The surface this nanobody covers is a face of β-strands and adjoining loops on a YbjN domain-containing protein from Rhodobacterales, with hydrophobic side chains lying among charged ones. Every structure and binding effect here comes from a model, and none is an experimental finding.

Target: MFLKWSLLALLVSAPAFAQEMTPKAEYSPQMVALEAALDRQGTVDRGWRAHGEPVLYGALSAVTHIVHYRAYFEDCAAQTDCQRVDFLAKYDAASYTKDPDRLELFMAEHPGARVAYHVSEPVMIVQMSASLDPALSKKDIRQIVTSWSALLYDVNNDLYLPNITSN

Starting nanobody: QVQLVESGGGLVQAGGSLRLSCAASGIIFSSYDMAWYRQDPGKQRALVARISIFDDIKYDDSVKGRFTISRDNAKNTVHLQMNSLKPEDTAVYYCNAHNVFSGRDYWGQGTQVTVSS

This is the structural model for those sequences.
């Protein structure tokens, strides 16, 4: 059970949730290094999913506004020692270009990224995945964060409708 | 090969509880919105609960406060905790996996839930 006293009190109003939750995941050295690198680029806070899987809630400045994102740790041994991170940012779809030629060009320039419009919500999703292999150095981890920051900058520079001089 | 396998259905008296589980294989679970749908005879499948890749949750109004959806990415499972069951909850329940990047859907075979008065 990952719930604290206050969280348990709040969840009592949603009765019968199974108490199957485990303690918060312990961060590996790579996860700690990633968190530290993200914190140097903006703000980052630890969070947990319902079953104790770790997530970072982050924010950083990208061109004209603050972008909020999540870093989901994946492939975790017993919810510790996670081997991959998936970065995800969610945007108001109405503010970003839907021009397929511009999107194709953007993704060709960012081959590790995925951009999609959600089928049932008015959102655009941007994702980047990265390995957290134990052999990675702190410098390698900082490069992951630099790549994520650069991607978010380019989303707002190249896809955000107010920043595009011709659509 | 993608597979979704539901379990946990069955017969239960009104006021009781069931926990549905969906085990997914052959997918990268973190790229999928996961959902439970129900189907009544002669009708199209209807959304019961959805949990997005961002852990945003939507419930059909008829189940809010009684059902809880959750996902366990480490085990590639999604669950539906069904409490305070009513006879009108009787249906075949299907697990759905929706790839948010490709738009492709996968479906389980369904599990019967029967709630007797």
């Amino acid at each position: 059970m990952f719930l604290k006293w206050s969280l348990l009190a709040l969840l009592v109003s949603a009765p019968a949730f199974a108490q199957e939750m485990t303690p918060k995941a312990e961060y590996s050295p790579q996860m700690v290094a990633l968190e530290a690198a993200l914190d140097r680029q903006g703000t980052v806070d630890r969070g947990w999913r319902a079953h104790g899987e770790p997530v970072l809630y982050g924010a950083l400045s990208a061109v004209t506004h603050i972008v909020h994102y999540r870093a989901y740790f994946e492939d975790c041994a017993a919810q510790t020692d996670c081997q991959r991170v998936d970065f995800l940012a969610k945007y108001d779809a109405a503010s970003y270009t839907k021009d397929p030629d511009r999107l194709e060009l953007f993704m060709a320039e960012h081959p590790g990224a995925r951009v999609a419009y959600h089928v049932s919500e008015p959102v655009m999703i941007v994702q980047m995945s990265a390995s957290l292999d134990p052999a990675l150095s702190k410098k390698d981890i900082r490069q992951i964060v630099t790549s994520w920051s650069a991607l978010l900058y380019d989303v707002n520079n190249d896809l955000y409708l107010p920043n595009i001089t011709s659509n | 090969q993608v597979q979704l396998v539901e379990s946990g259905g069955g017969l239960v008296q009104a006021g009781g509880s069931l926990r549905l589980s969906c085990a997914a294989s052959g997918i990268i679970f973190s790229s999928y919105d996961m959902a439970w749908y129900r189907q009544d005879p002669g009708k199209q499948r209807a959304l019961v609960a959805r949990i997005s890749i961002f852990d945003d949750i939507k419930y059909d109004d008829s189940v809010k406060g009684r059902f809880t959806i959750s996902r366990d990415n480490a085990k590639n499972t999604v669950h539906l905790q069904m409490n305070s069951l009513k006879p009108e909850d009787t249906a075949v329940y299907y697990c759905n996996a929706h790839n948010v990047f490709s738009g492709r859907d996968y479906w389980g075979q369904g599990t019967q839930v029967t709630v007797s008065s």

Numbering runs sequentially along each chain, not by an antibody scheme. Mutations are always in the binder, and each mutant is made from and compared with the incumbent, the best design so far.

## Mutant 1

We begin with D to E at position 33 in CDR1 and D to L at position 56 in CDR2. The aspartates hydrogen-bond to target H118 and form a salt bridge with target K90, respectively.

Predicted binding is weaker, and the incumbent stays. No reliable pose emerges. Leucine cannot pair with lysine and glutamate may overreach, but either could be responsible.

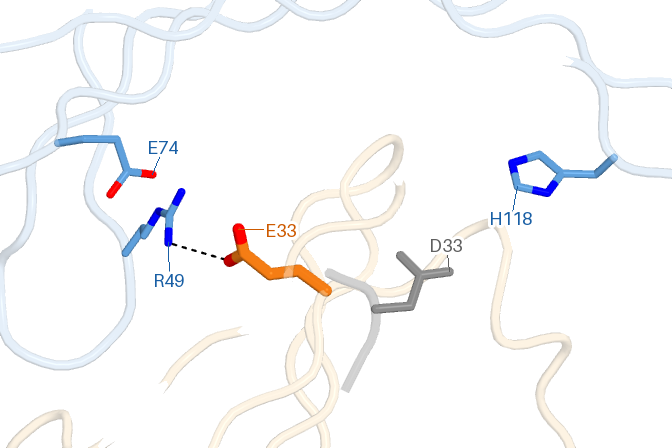
D to E at position 33 near target R49, E74 and H118, with the old side chain gray, the new one orange and target residues blue. In every panel, a dashed line is a polar contact in that particular model; the discussion ignores those that don't recur across predictions.

## Mutant 2

Next come S to V at position 31, Y to F at 32, I to L at 53 and N to D at 99. Binder S31 hydrogen-bonds to target R114, and binder I53 lies against target L88 and I125. The other two have no steady contact.

The combination is predicted to improve binding and becomes the incumbent. Binder V31 rests on target D86, L53 keeps target L88 and adds a backbone hydrogen bond to target Y72, and D99 grazes target R114. Binder S30 switches from target D86 to E74. Charge attraction to the arginine may help, though no mutation can be credited alone.

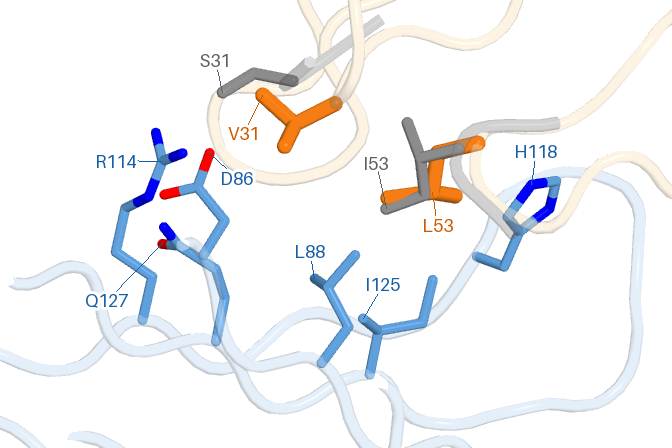
I to L at position 53 and S to V at 31, with target D86, L88, R114 and I125.

## Mutant 3

In CDR2 we have R to Q at position 50, which brushes target S120, and D to E at 55, which forms a salt bridge with target R49.

Predicted affinity is far lower, and the model cannot place the binder confidently. Glutamate retains the charge, so its extra length may matter, as may losing the arginine.

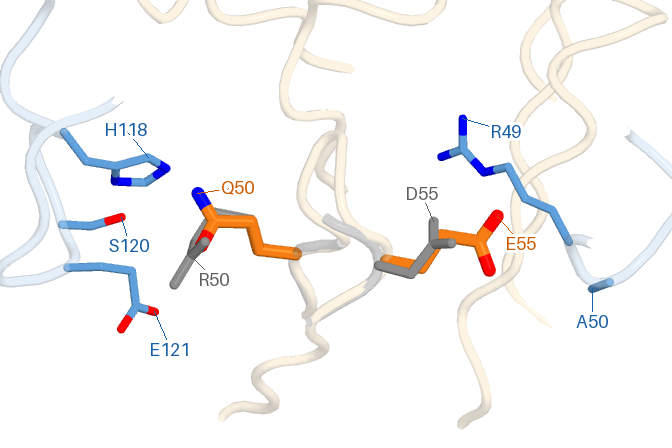
R to Q at position 50 and D to E at 55, laid onto the earlier pose, with target R49, S120 and E121.

## Mutant 4

This mutant combines S to G at position 30, R to G at 50, D to E at 55 and D to L at 56. In order, the old residues contact target E74, S120, R49 and K90.

It underperforms badly in silico, with no dependable pose. Removing polar side chains while adding flexible glycines plausibly undermines the fit.

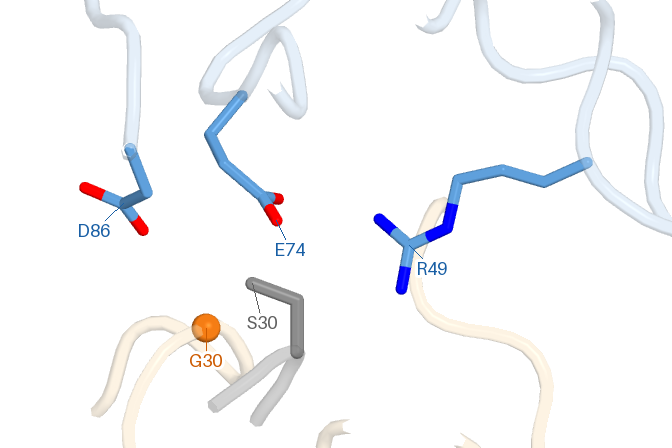
S to G at position 30, with target R49, E74 and D86.

## Mutant 5

Now take S to R at position 30, V to L at 31, F to Y at 54 and D to E at 56. The first two touch target E74 and D86. Binder F54 nestles among target R70, L88, K90 and I125, while binder D56 pairs with that lysine.

Predicted binding is much weaker. Binder R30 forms a salt bridge with target E74 but approaches target R49, and binder E56 retains target K90 but nears target E121. Binder Y54 no longer packs against target R70 or L88. Like-charge repulsion and poorer packing may outweigh the new bridge.

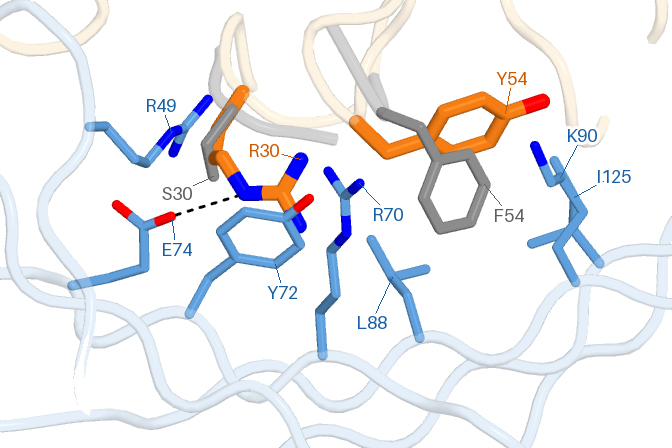
F to Y at position 54 and S to R at 30, with target R49, R70, E74, L88 and K90.

## Mutant 6

The mutations are S to L at position 30, hydrogen-bonded to target E74, and I to L at 57, which has no lasting target contact.

Together they are predicted to impair binding severely. Binder L30 leans on target Y72 and E74, the pose shifts, and binder L53 loses its backbone hydrogen bond. Bulk at position 30 may displace the binder, although position 57 could act indirectly.

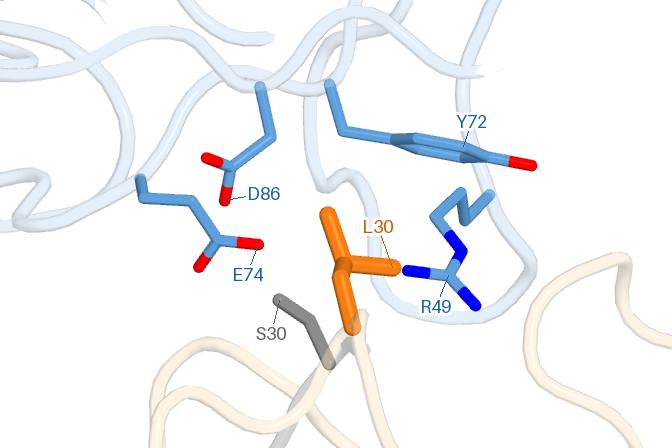
S to L at position 30, with target R49, Y72, E74 and D86.

## Mutant 7

Consider S to R at position 30, D to L at 33, F to L at 54 and D to S at 56. The originals engage target E74, H118, the patch around L88, and K90, respectively.

Predicted binding is sharply reduced, and the pose is uncertain. Losing two carboxylates and an aromatic ring probably removes too much support.

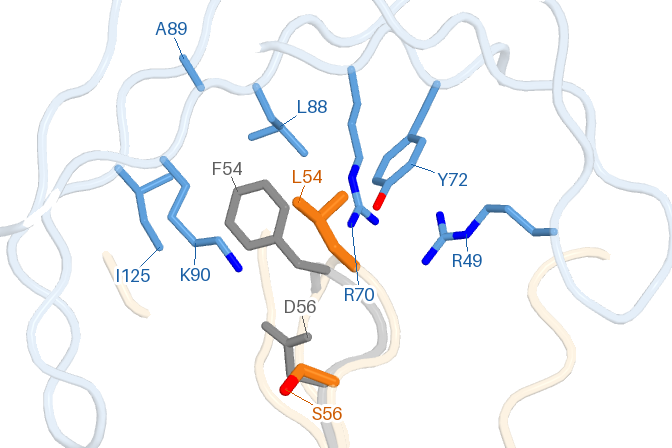
F to L at position 54 and D to S at 56, laid onto the earlier pose, with target R70, L88, K90 and I125.

## Mutant 8

Here we have D to R at position 33, R to K at 50, D to E at 56 and F to G at 101. The first three contact target H118, S120 and K90. Binder F101, in CDR3, covers target R114, V115, A116, I125 and Q127.

Predicted affinity is much lower, with no convincing placement. Glycine cannot replace the ring's packing, and the charge reversal at 33 may compound that.

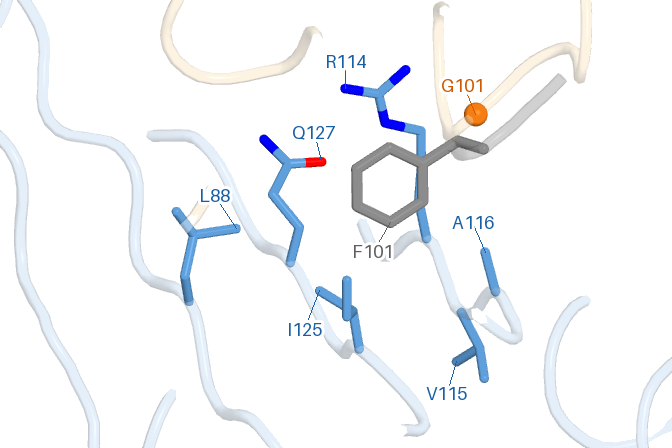
F to G at position 101, laid onto the earlier pose, with target R114, A116, I125 and Q127.

## Mutant 9

We turn to I to T at position 28, which skims target R84 and D86, and F to M at 54, in the patch around target L88.

Predicted binding is essentially unchanged, so the incumbent remains. Binder M54 still packs against target R70, L88 and K90, and its backbone bonds to target R70 and Y72, though binder S30 and L53 lose hydrogen bonds. A long, flexible hydrophobe can apparently stand in for the ring.

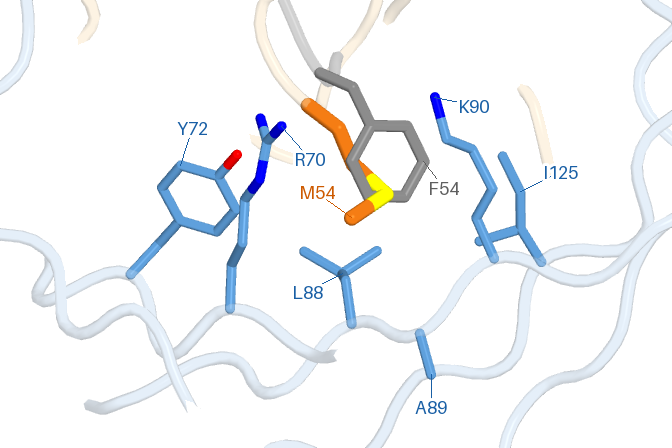
F to M at position 54, with target R70, Y72, L88 and K90.

## Mutant 10

This pair is L to I at position 53, restoring the starting residue, and H to L at 98 in CDR3. Binder L53 contacts target Y72 and L88, and binder H98 rests on target V119.

Predicted binding is stronger, and both mutations carry forward. Binder I53 trades its backbone bond for packing on target I125, which binder V100 also regains, and binder S30 returns to target D86. Binder L98 stays on target V119, plausibly a better hydrophobic match than histidine, but the two effects are not separated.

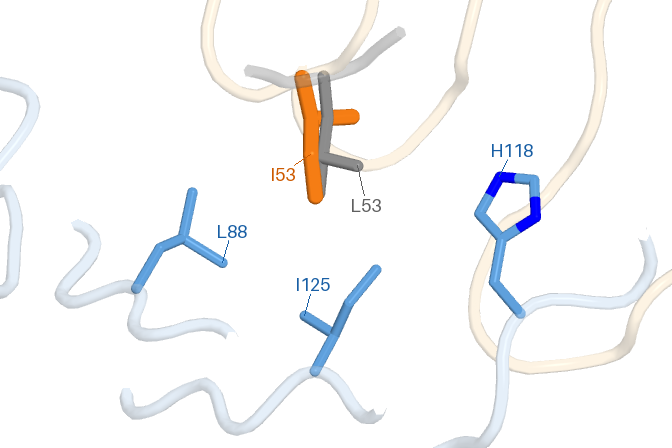
L to I at position 53, with target L88, H118 and I125.

## Mutant 11

Now come S to K at position 30, D to G at 55, D to E at 56 and F to R at 101. The old residues meet target D86, R49, K90 and the patch around R114, respectively.

The set is predicted to impair binding greatly, and no trustworthy pose results. Glycine forfeits a salt bridge, and the new arginine may be repelled by target R114.

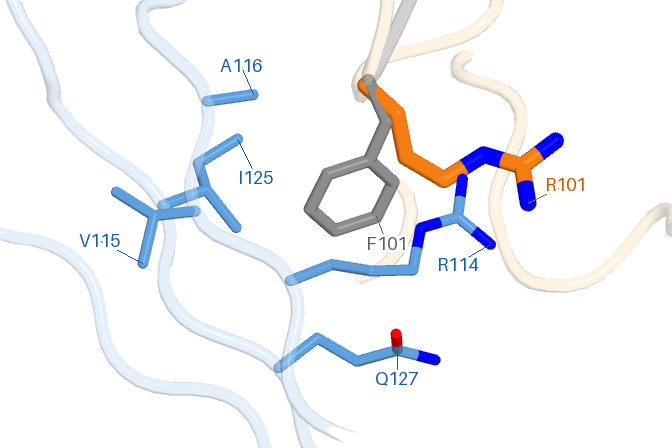
F to R at position 101, laid onto the earlier pose, with target R114, A116, I125 and Q127.

## Mutant 12

Both mutations lie in CDR2: I to Y at position 53, against target L88 and I125, and D to Q at 55, paired with target R49.

Predicted binding is far weaker, and the binder's position is unresolved. Tyrosine may crowd the hydrophobic patch, while glutamine lacks the charge for a salt bridge.

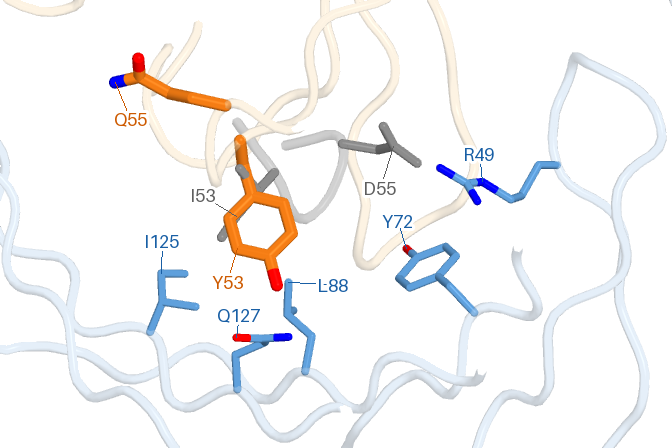
I to Y at position 53 and D to Q at 55, with target R49, L88 and I125.

## Mutant 13

Take D to A at position 33, hydrogen-bonded to target H118, and G to L at 103, a CDR3 residue just reaching target V119.

In silico, this mutant underperforms by a wide margin. The binder adopts a different pose, with its A33 making no steady contact and its L103 against target V55, Y57 and Y72. Losing a polar anchor while adding a hydrophobe may encourage the move.

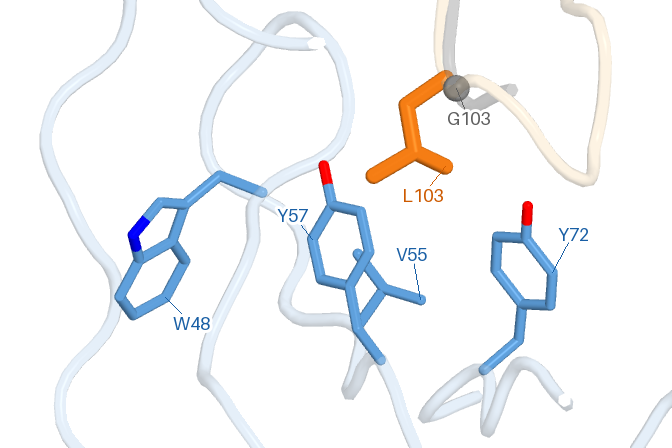
G to L at position 103, with the old binder laid onto the new pose beside target W48, V55, Y57 and Y72.

## Mutant 14

Here the mutations are F to N at position 54 and F to A at 101. These rings cover the patches around target K90 and A116, and both touch target I125.

Predicted binding is greatly reduced, and the model settles on no clear pose. The smaller replacements probably bury too little surface.

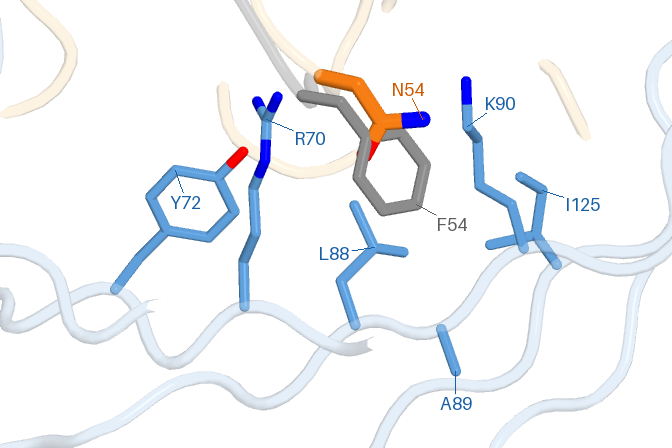
F to N at position 54, with target R70, L88, K90 and I125.

## Mutant 15

We have V to N at position 31, now only grazing target R114 and Q127, and F to W at 101, which packs on those residues and on target V115, A116 and I125.

This mutant outperforms the incumbent in silico and replaces it. Binder N31 hydrogen-bonds to target R114, and binder W101 keeps the old contacts while reaching target L88. Binder D56 adds a salt bridge with target R70, though binder S30 loses its hydrogen bond. The broader ring and the amide may each contribute.

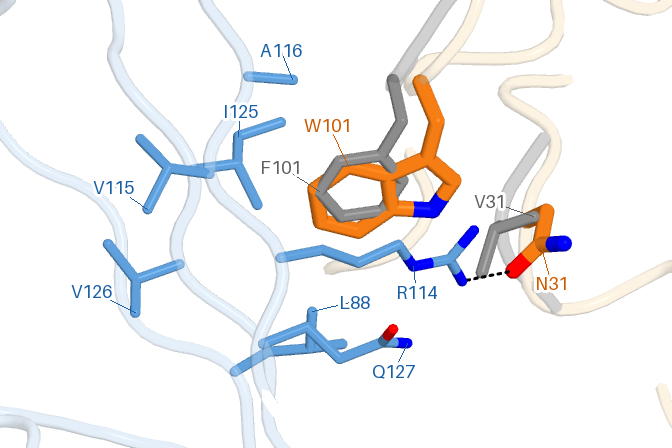
F to W at position 101 and V to N at 31, with target L88, R114, I125 and Q127.

## Mutant 16

Consider I to L at position 28, which has no steady contact, and D to A at 55, the partner of target R49.

Predicted affinity is far lower, without a credible pose. The lost salt bridge is the likelier cause, since position 28 tolerated threonine earlier.

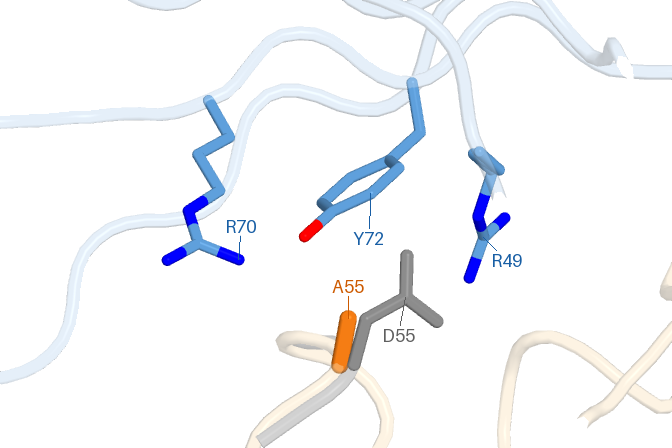
D to A at position 55, laid onto the earlier pose, with target R49, R70 and Y72.

## What the target wants

The best design is mutant 15, with a confidently modelled interface and much stronger predicted binding than the start. It carries N31, F32, L98, D99 and W101.

Final nanobody: QVQLVESGGGLVQAGGSLRLSCAASGIIFSNFDMAWYRQDPGKQRALVARISIFDDIKYDDSVKGRFTISRDNAKNTVHLQMNSLKPEDTAVYYCNALDVWSGRDYWGQGTQVTVSS

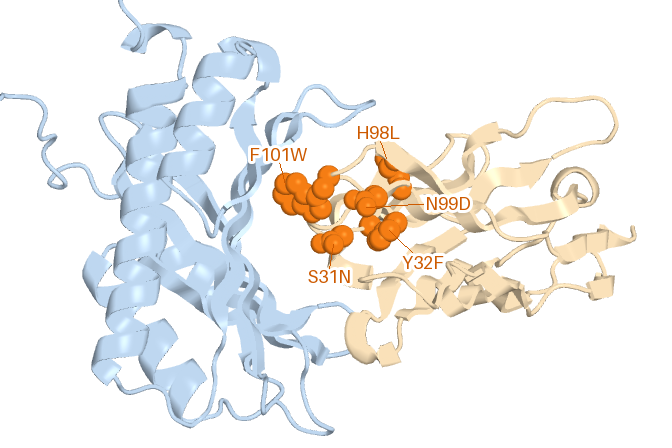
The whole final complex, with the target pale blue, the binder pale orange and side chains that differ from the start as orange spheres.

The predictions favor hydrophobic packing around target L88 and I125: an aliphatic residue at binder position 53, phenylalanine or perhaps methionine at 54, and a large aromatic, particularly tryptophan, at 101. Leucine at binder position 98 suits target V119.

Around that core, they favor short polar side chains: binder D33 for target H118, binder D55 for target R49, binder D56 for target R70 and K90, and binder N31 for target R114. Binder R50 is worth keeping, as it pairs with target E121 in the final model.

They argue against replacing those aspartates, even with glutamate, putting bulk at binder position 30, or placing small or polar residues at 54 and 101. Because mutations always came in groups, each preference remains an inference.